# Side-chain swaps in a minibinder for an Acinetobacter DUF2147 protein

The target was a DUF2147 domain-containing protein from Acinetobacter. Its site consisted mainly of beta strands and nearby loops, with a mixture of hydrophobic, polar and charged side chains.

Target sequence: MGIRFLSRTVFITTLLCSTYSLANTDPLIGKWKTVDDRTGHSLADVIISKNQHNVYSAQVIEIRPLSGKEKLTTCQKCTGHLKNQPMIGLTILSGLKKNPEKHNEYIEGKFLDPLSGQYYVSEAHLVQEARYLQVRAQEAGSSNVRLMTWIKVQ

The starting design, a minibinder of 93 residues: DEEDIENIELSEEDKEALKEILELFGSKEKGLEFLESLEGKSDKELLEKWWNSESEGEIFLFKFIPFVAHAKGISMKKAVKVVKREVKKMIAQ

A model of the two together, with the target as the first chain:
Amino acid sequence: MGIRFLSRTVFITTLLCSTYSLANTDPLIGKWKTVDDRTGHSLADVIISKNQHNVYSAQVIEIRPLSGKEKLTTCQKCTGHLKNQPMIGLTILSGLKKNPEKHNEYIEGKFLDPLSGQYYVSEAHLVQEARYLQVRAQEAGSSNVRLMTWIKVQ
Amino acid sequence: DEEDIENIELSEEDKEALKEILELFGSKEKGLEFLESLEGKSDKELLEKWWNSESEGEIFLFKFIPFVAHAKGISMKKAVKVVKREVKKMIAQ
């Protein structure tokens, strides 16, 4: 009744969990940890999802403070309708579509930097078997380029 | 350029992070070899090299370099030199 019964129960439960994980085949969809390219710290977790038109977006679901500072709960530097709106639920990456000519590449995106309120034209690609998402973001009409590596949570 | 970086030092925490990154290259010497391949490159050239990075060592090193540049108020080009100098010190120990 002892250890053998418990070992068999754990084995069956583990197999069921494994079958559930096989249902997700879109490598971009899911939870990602953002990494601030200027501080090296993760300021947020986002959920990436795809709509009916195969367009991807990333919405903030969790925020963390910068080292030694209070966390920013609102987008104070955002403009227009986003000014002082909650950080949770904010879309910081949008408009991404698969590149039909290049696997694992996503193009025609827009990145909102939640710390500055600045918008960038962006593209992204998956590397290291979808463990990392490299986001390249360029300010329109400028040589300003941001390079970010987001990390898949799991 | 060299004159501007001689007094720039990484914190002990940042040196430990760099050691972890070097382990992803397989050795400090392999990490140094990669850093030497970056020397002299413009910011535009470094951005393109980053976009084409494929190994975990390269990926994490290209996270670390901009972090150093921002923390010290220097260019990415100068940050490459600072990081390279620190790796050389680690190898010499």
């Amino acid at each position: 009744m002892g250890i053998r019964f418990l070992s068999r129960t754990v084995f069956i439960t583990t197999l069921l969990c494994s079958t559930y994980s096989l249902a997700n085949t879109d490598p971009l969809i899911g939870k990602w940890k953002t990494v601030d390219d200027r501080t090296g710290h993760s300021l947020a977790d986002v959920i990436i999802s795809k709509n009916q038109h195969n367009v991807y977006s990333a919405q903030v679901i969790e925020i963390r403070p910068l080292s030694g500072k209070e966390k920013l709960t609102t987008c104070q530097k955002c403009t227009g309708h986003l000014k002082n709106q909650p950080m949770i639920g904010l879309t910081i990456l949008s408009g991404l579509k698969k590149n039909p000519e290049k696997h694992n590449e996503y193009i025609e995106g827009k990145f909102l930097d939640p710390l500055s309120g600045q918008y960038y034209v962006s593209e992204a690609h998956l590397v290291q078997e979808a463990r990392y998402l490299q986001v390249r973001a360029q300010e329109a009409g400028s040589s300003n380029v941001r390079l970010m590596t987001w990390i898949k949570v799991q | 350029d060299e004159e501007d970086i001689e007094n720039i030092e990484l914190s002990e925490e940042d040196k430990e992070a760099l050691k972890e990154i070097l382990e992803l290259f397989g050795s400090k010497e392999k990490g140094l070899e990669f850093l030497e391949s970056l020397e002299g490159k413009s910011d535009k050239e470094l951005l393109e090299k980053w976009w084409n990075s494929e190994s975990e060592g390269e990926i994490f090193l290209f996270k670390f370099i901009p972090f150093v540049a921002h923390a010290k108020g220097i260019s990415m080009k100068k940050a490459v030199k600072v990081v390279k100098r620190e790796v050389k010190k680690m190898i010499a120990q």

The binder approached the site with its fourth and fifth helices and the loop between them. Helix 4 lay against target residues including H125, Q134, R136 and L147, while helix 5 ran past the target's Y132 and T149 toward R38. All structures and binding effects described here were computed, not measured. Each variant was made from the best design so far, called the running best, and a swap was carried forward only if it improved on that design.

1. The first swap was S to K at position 53, in the binder's connecting loop, where serine hydrogen-bonded to the target's Q134. Compared with the starting design, the predicted outcome was a large loss. The variant could not be placed reliably on the target, so its contacts were unknown. A long, charged lysine may have been hard to accommodate where a small polar group had sat.

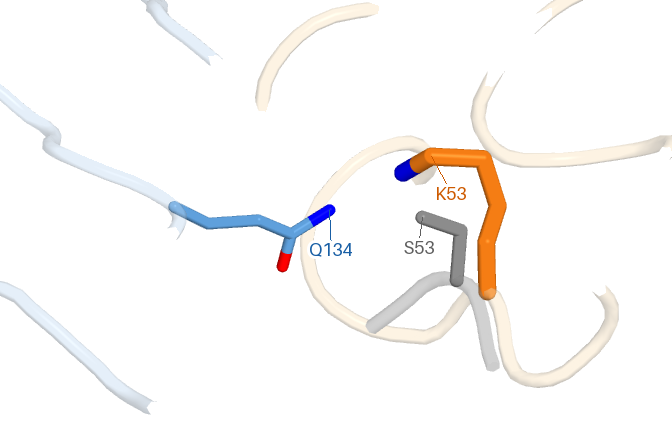
S to K at position 53 beside target Q134, with the variant laid onto the earlier pose, the old side chain in gray, the new one in orange and the target in blue. In every panel, a dashed line is a polar contact in that particular model; the text follows the consensus of the predictions, so the two can differ.

2. W to Y at position 51 changed a helix 4 residue that lay against the target's E123, A124, H125, Q134 and R136 and made a backbone hydrogen bond to H125. Once tyrosine was introduced, the modelled interaction persisted about unaltered. Tyrosine kept the backbone bond and touched target H125, Q134, V135, R136 and L147. Another aromatic ring could apparently cover these strands about as well, though with no gain, tryptophan stayed.

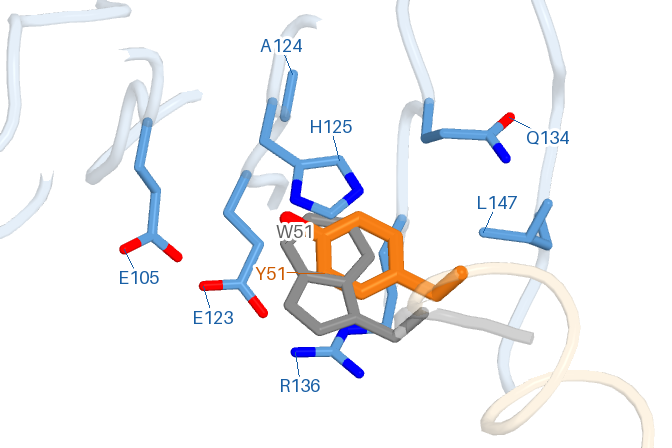
W to Y at position 51, with target E123, A124, H125, Q134, R136 and L147.

3. In helix 5, H to L at position 70 replaced a histidine that rested against R38 in a target loop. With leucine in place, the binder was predicted to underperform the running best. Leucine found no lasting contact with the target. Histidine's flat, polar ring was probably a better neighbor for arginine than a branched hydrocarbon.

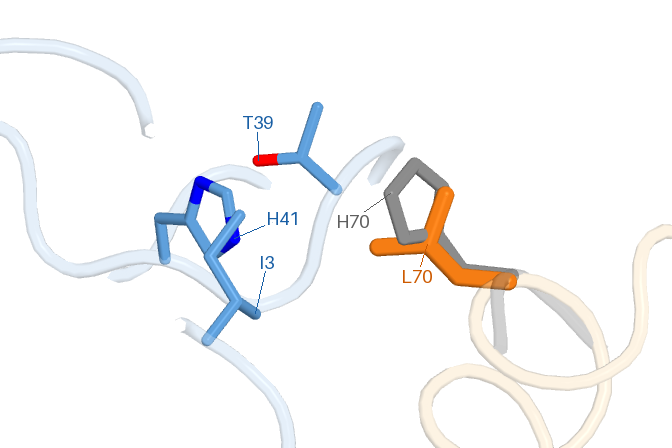
H to L at position 70, with target I3, T39 and H41 and the old binder laid onto the new pose.

4. I to T at position 59 altered a helix 5 residue that touched the target's V127. Relative to the running best, the swap made a poorer predicted binder. No dependable bound arrangement emerged for this variant. Threonine is branched like isoleucine but smaller and more polar, so it may have given up useful hydrophobic contact.

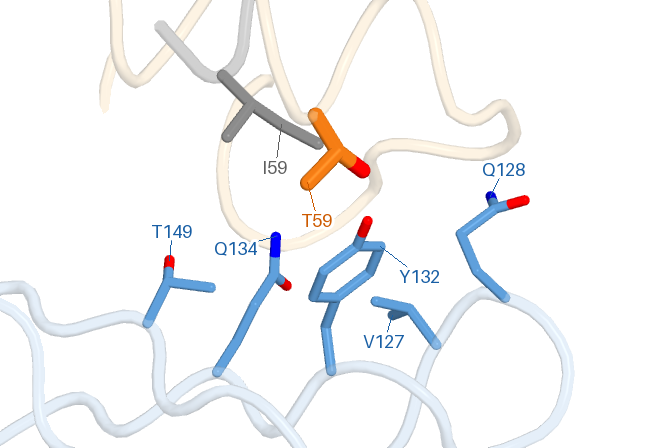
I to T at position 59, with target V127, Q128, Y132, Q134 and T149.

5. S to L at position 53 returned to the loop serine and its hydrogen bond with target Q134. The bottom line was poorer predicted binding. Leucine only grazed the target's V127 and Q134, while binder W51 lost contact with target Q134 and binder E56 with target Q128. Together with the lysine variant, this suggested that the position needed serine's small size, its hydroxyl, or both.

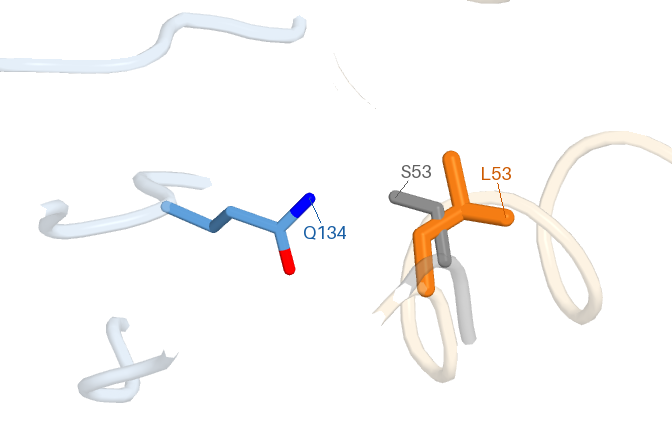
S to L at position 53, beside target Q134.

6. F to M at position 60 replaced a helix 5 ring that leaned on the target's Y132. Against the running best, the computed outcome was a wash. Methionine touched the same tyrosine, probably because its flexible, sulfur-containing chain could settle along an aromatic ring. Phenylalanine was retained.

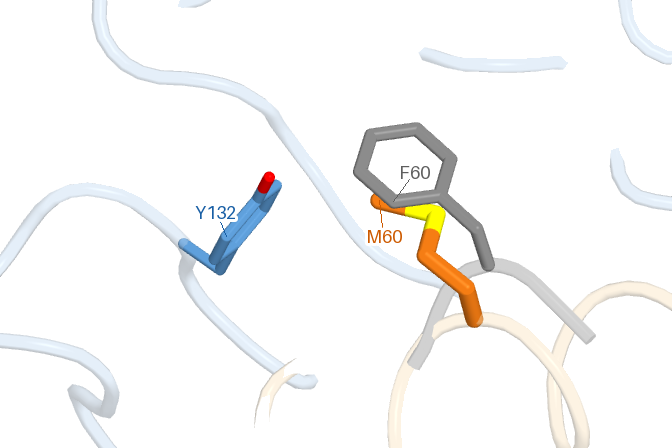
F to M at position 60, beside target Y132.

7. W to L at position 51 exchanged the tryptophan that spanned target E123, A124, H125, Q134 and R136 for a smaller, aliphatic residue. Once leucine was introduced, the predicted interaction weakened sharply. The binder had no trustworthy placement from which to read new contacts. Since tyrosine had been tolerated, the likely lesson was that this patch needed a broad, flat ring, and hydrophobic character alone was not enough.

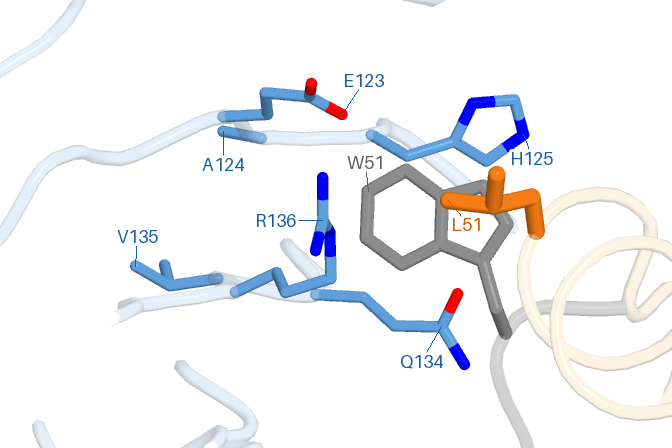
W to L at position 51, with target E123, A124, H125, Q134, V135 and R136.

8. W to T at position 50 changed the neighboring helix 4 tryptophan, which touched the target's Q134, L147 and M148 and made a backbone hydrogen bond to Q134. With threonine in place, the binder fell short of the running best in the prediction. Threonine kept only the contact with target L147, which binder W51 now also reached. The short side chain probably left too much of the strand surface uncovered, and the backbone bond was gone too.

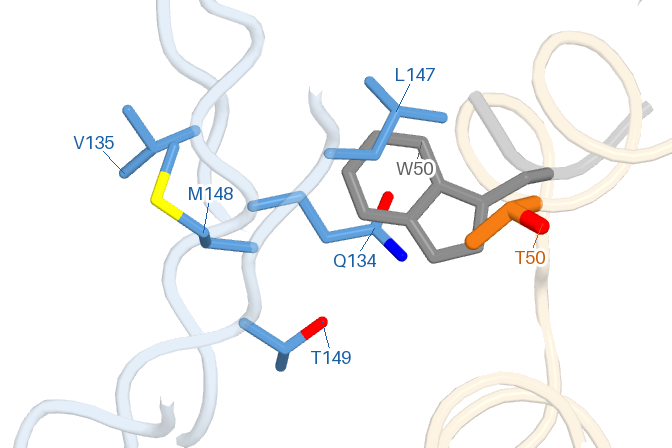
W to T at position 50, with target Q134, V135, L147, M148 and T149.

9. K to M at position 63 replaced a helix 5 lysine that lay against the target's T149. Relative to the running best, this made a far better predicted binder, and the variant became the new running best. Methionine kept T149 and also reached the target's F5 and V35. The binder shifted, bringing its W50 against target R136 and its I59 against target Q128. Methionine offers much of lysine's reach without a charged tip that needs water, which probably suited this largely hydrophobic spot.

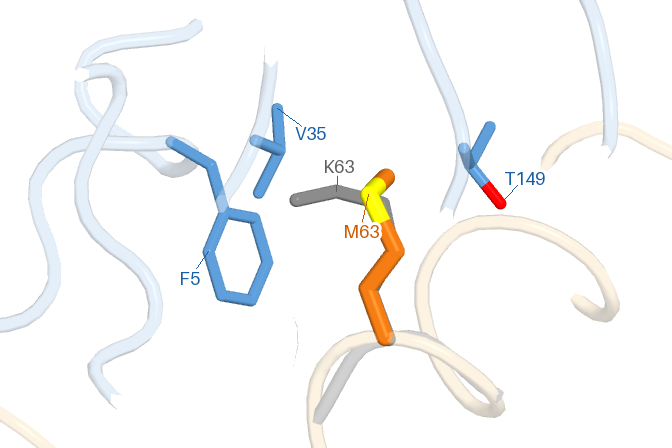
K to M at position 63, with target F5, V35 and T149 and the old binder laid onto the new pose.

10. E to D at position 54 shortened a binder loop residue that made a backbone hydrogen bond to the target's Q128. The upshot was essentially unaffected predicted binding, and glutamate stayed. Aspartate made the same bond. A contact through the backbone presumably depended little on the length of the acidic side chain.

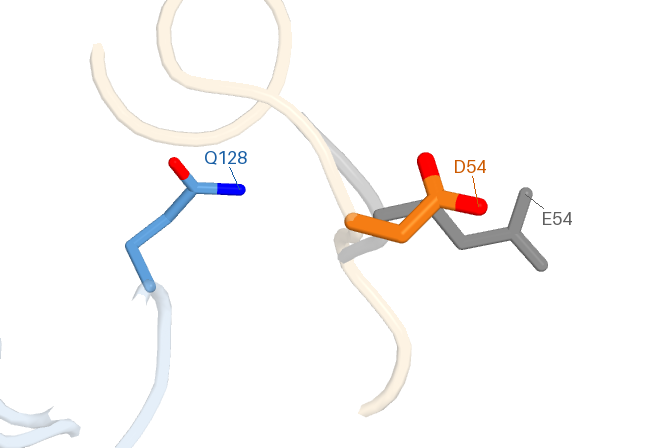
E to D at position 54, beside target Q128.

11. D to A at position 14 trimmed a helix 2 aspartate that touched the target's I3 in the running best. The predicted outcome, set against that design, was neither a gain nor a loss. Alanine made no consistent contact with the target, which suggested that this touch outside the main site had contributed little. The swap was not kept.

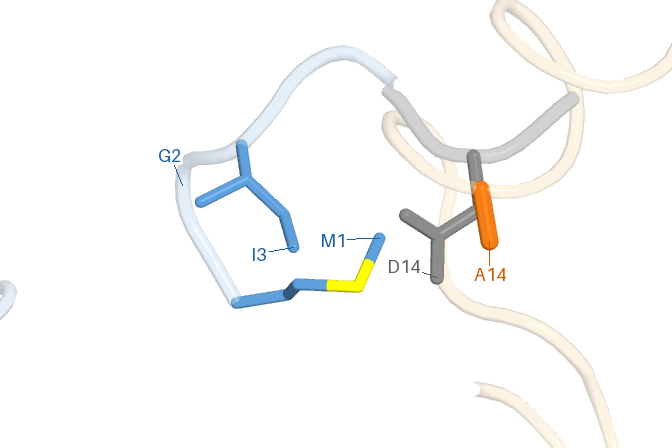
D to A at position 14, with target M1, G2 and I3.

12. F to H at position 60 put a smaller, more polar ring where phenylalanine met the target's Y132. After the swap, the computed interaction held at about the same strength. Histidine stayed against Y132 and added a hydrogen bond to it. That bond may only have offset the cost of taking a polar ring out of water, and phenylalanine again remained.

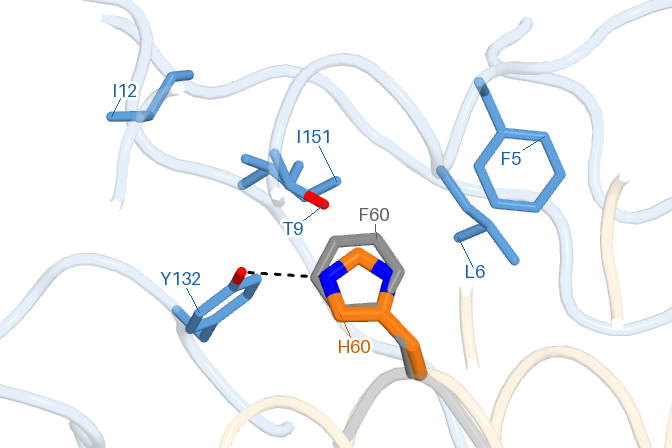
F to H at position 60, with target F5, L6, T9, I12, Y132 and I151.

13. P to N at position 66 replaced a helix 5 proline that only brushed the target's D37. With asparagine in place, the binder was predicted to outperform the running best, and the swap was carried forward alongside M63. Asparagine formed a hydrogen bond to the backbone of target D37. Loops often leave backbone groups free for an amide to pair with, which could explain the gain. Removing a proline may also have eased the helix, and this variant could not separate the two effects.

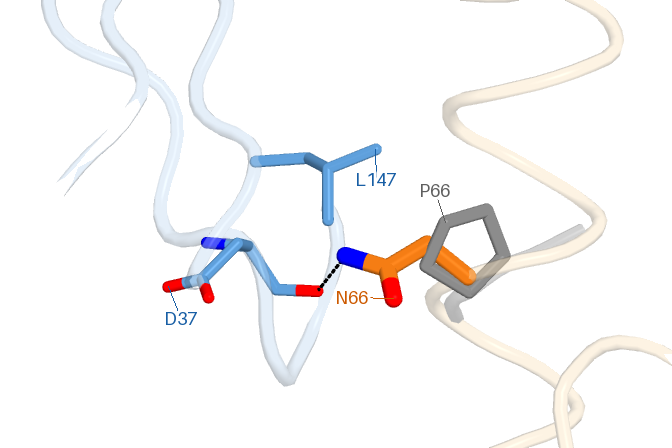
P to N at position 66, with target D37 and L147.

14. I to F at position 59 enlarged the helix 5 isoleucine, which by now rested against the target's Y132. Compared with the running best, the result was expected to be a poorer binder. Phenylalanine reached target V127, Y132, Q134 and T149, and the binder moved. Its D14 gained a salt bridge to target R8, its L24 met target L16, and its W51 met target L147. However, binder L47 left target L147, and binder W50 lost both its packing and its backbone bond with target Q134. The larger ring seemed to win local contact at the cost of unseating helix 4.

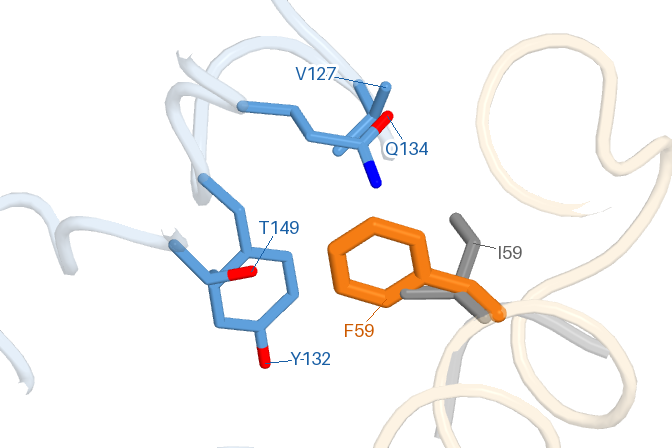
I to F at position 59, with target V127, Y132, Q134 and T149 and the old binder laid onto the new pose.

15. W to Q at position 51 put a polar amide in place of the ring covering target E123, A124, H125, Q134 and R136. The bottom line was much poorer predicted binding. Glutamine kept the backbone bond to target H125, hydrogen-bonded to R136 and touched R136 and L147, while binder E20 met target R8. But binder E48 lost its salt bridge to target R136, and binder L47 and W50 parted from target V145 and Q134, respectively. The aromatic ring had probably both covered the strands and helped position its neighbors.

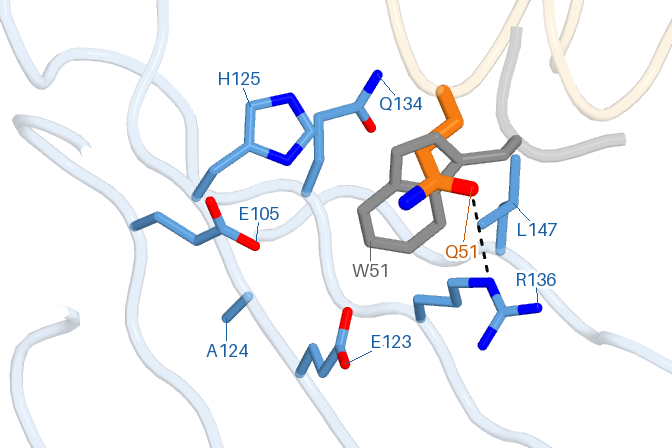
W to Q at position 51, with target E123, A124, H125, Q134, R136 and L147.

16. F to L at position 60 swapped the ring beside target Y132 for a branched aliphatic side chain. With the running best as the comparison, the modelled outcome was a loss. Leucine still touched Y132, and binder W51 and E56 picked up target L147 and Q128, respectively. Meanwhile, binder L47 lost target L147, and binder W50 no longer lay against target Q134 and R136. The local contact did not explain the result, though leucine's fork may have fitted less easily than a flat ring or a flexible methionine.

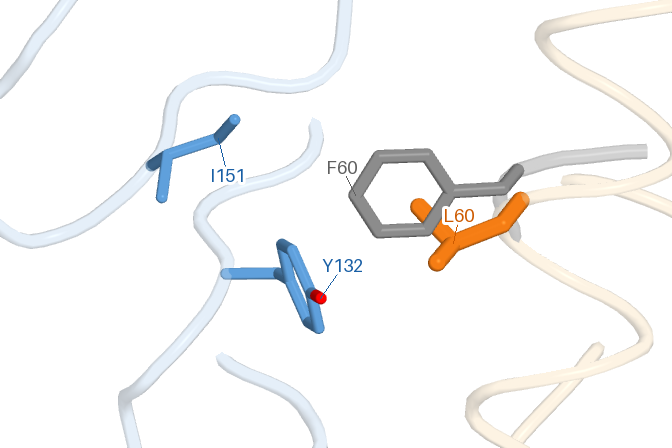
F to L at position 60, with target Y132 and I151.

17. I to R at position 59 introduced a long, charged side chain where isoleucine touched the target's Y132. Once arginine was there, the predicted interaction weakened. Arginine lay against target V127 and hydrogen-bonded to Q128, and binder W51 gained target L147. As with phenylalanine at this position, binder L47 lost target L147, and binder W50 lost its backbone bond and packing with target Q134. Extra bulk here again appeared to disturb helix 4.

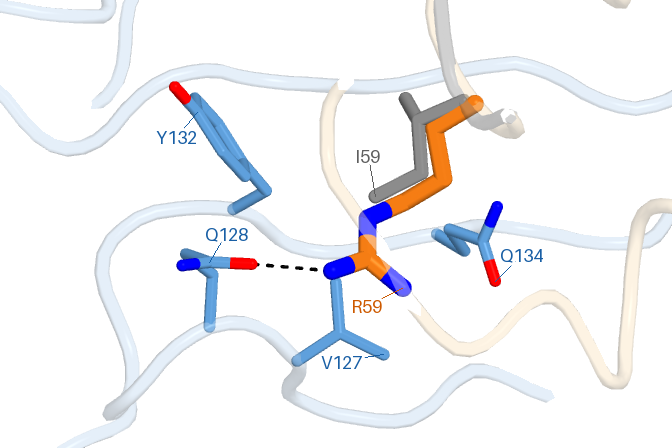
I to R at position 59, with target V127, Q128, Y132 and Q134 and the old binder laid onto the new pose.

The best design overall was variant 13, which combined K to M at position 63 with P to N at position 66. It was predicted to bind far better than the starting design, and its interface was modelled with confidence.

Final sequence: DEEDIENIELSEEDKEALKEILELFGSKEKGLEFLESLEGKSDKELLEKWWNSESEGEIFLFMFINFVAHAKGISMKKAVKVVKREVKKMIAQ

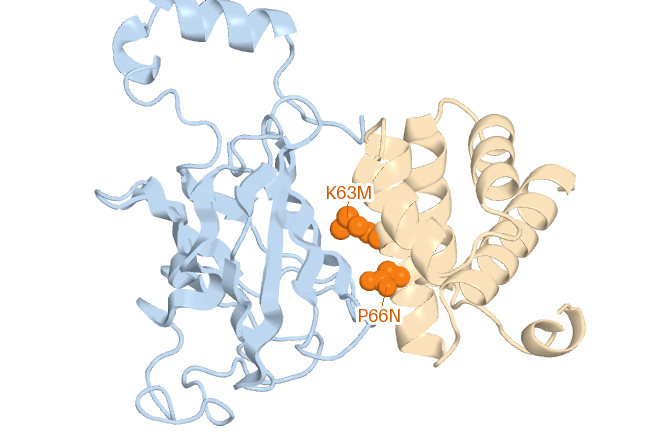
The whole final complex, with the target in pale blue, the binder in pale orange and the side chains that differ from the start as orange spheres.

For this target, the predictions favored an aromatic anchor on helix 4. Binder position 51 needed a broad ring, tryptophan or tyrosine, over the target's H125, Q134 and R136, and position 50 did better with tryptophan than threonine. Binder L47 against target V145 and L147, and the salt bridge from binder E48 to target R136, accompanied that anchor, although neither position was swapped. In the connecting loop, the small, polar serine was preferred at position 53, while either acidic residue served at 54.

Along helix 5, the predictions favored a medium-sized hydrophobic isoleucine at position 59 and phenylalanine, histidine or methionine at 60, both beside target Y132. They also favored an uncharged methionine at 63 against target V35 and T149, a hydrogen-bonding asparagine at 66 for the backbone of target D37, and histidine at 70 against target R38.

The choices to avoid, by these predictions, were leucine or glutamine at binder position 51, a small residue at 50, lysine or leucine at 53, a polar or bulkier residue at 59, and leucine at 60 or 70. New contacts did not pay off when helix 4 lost its own in the process.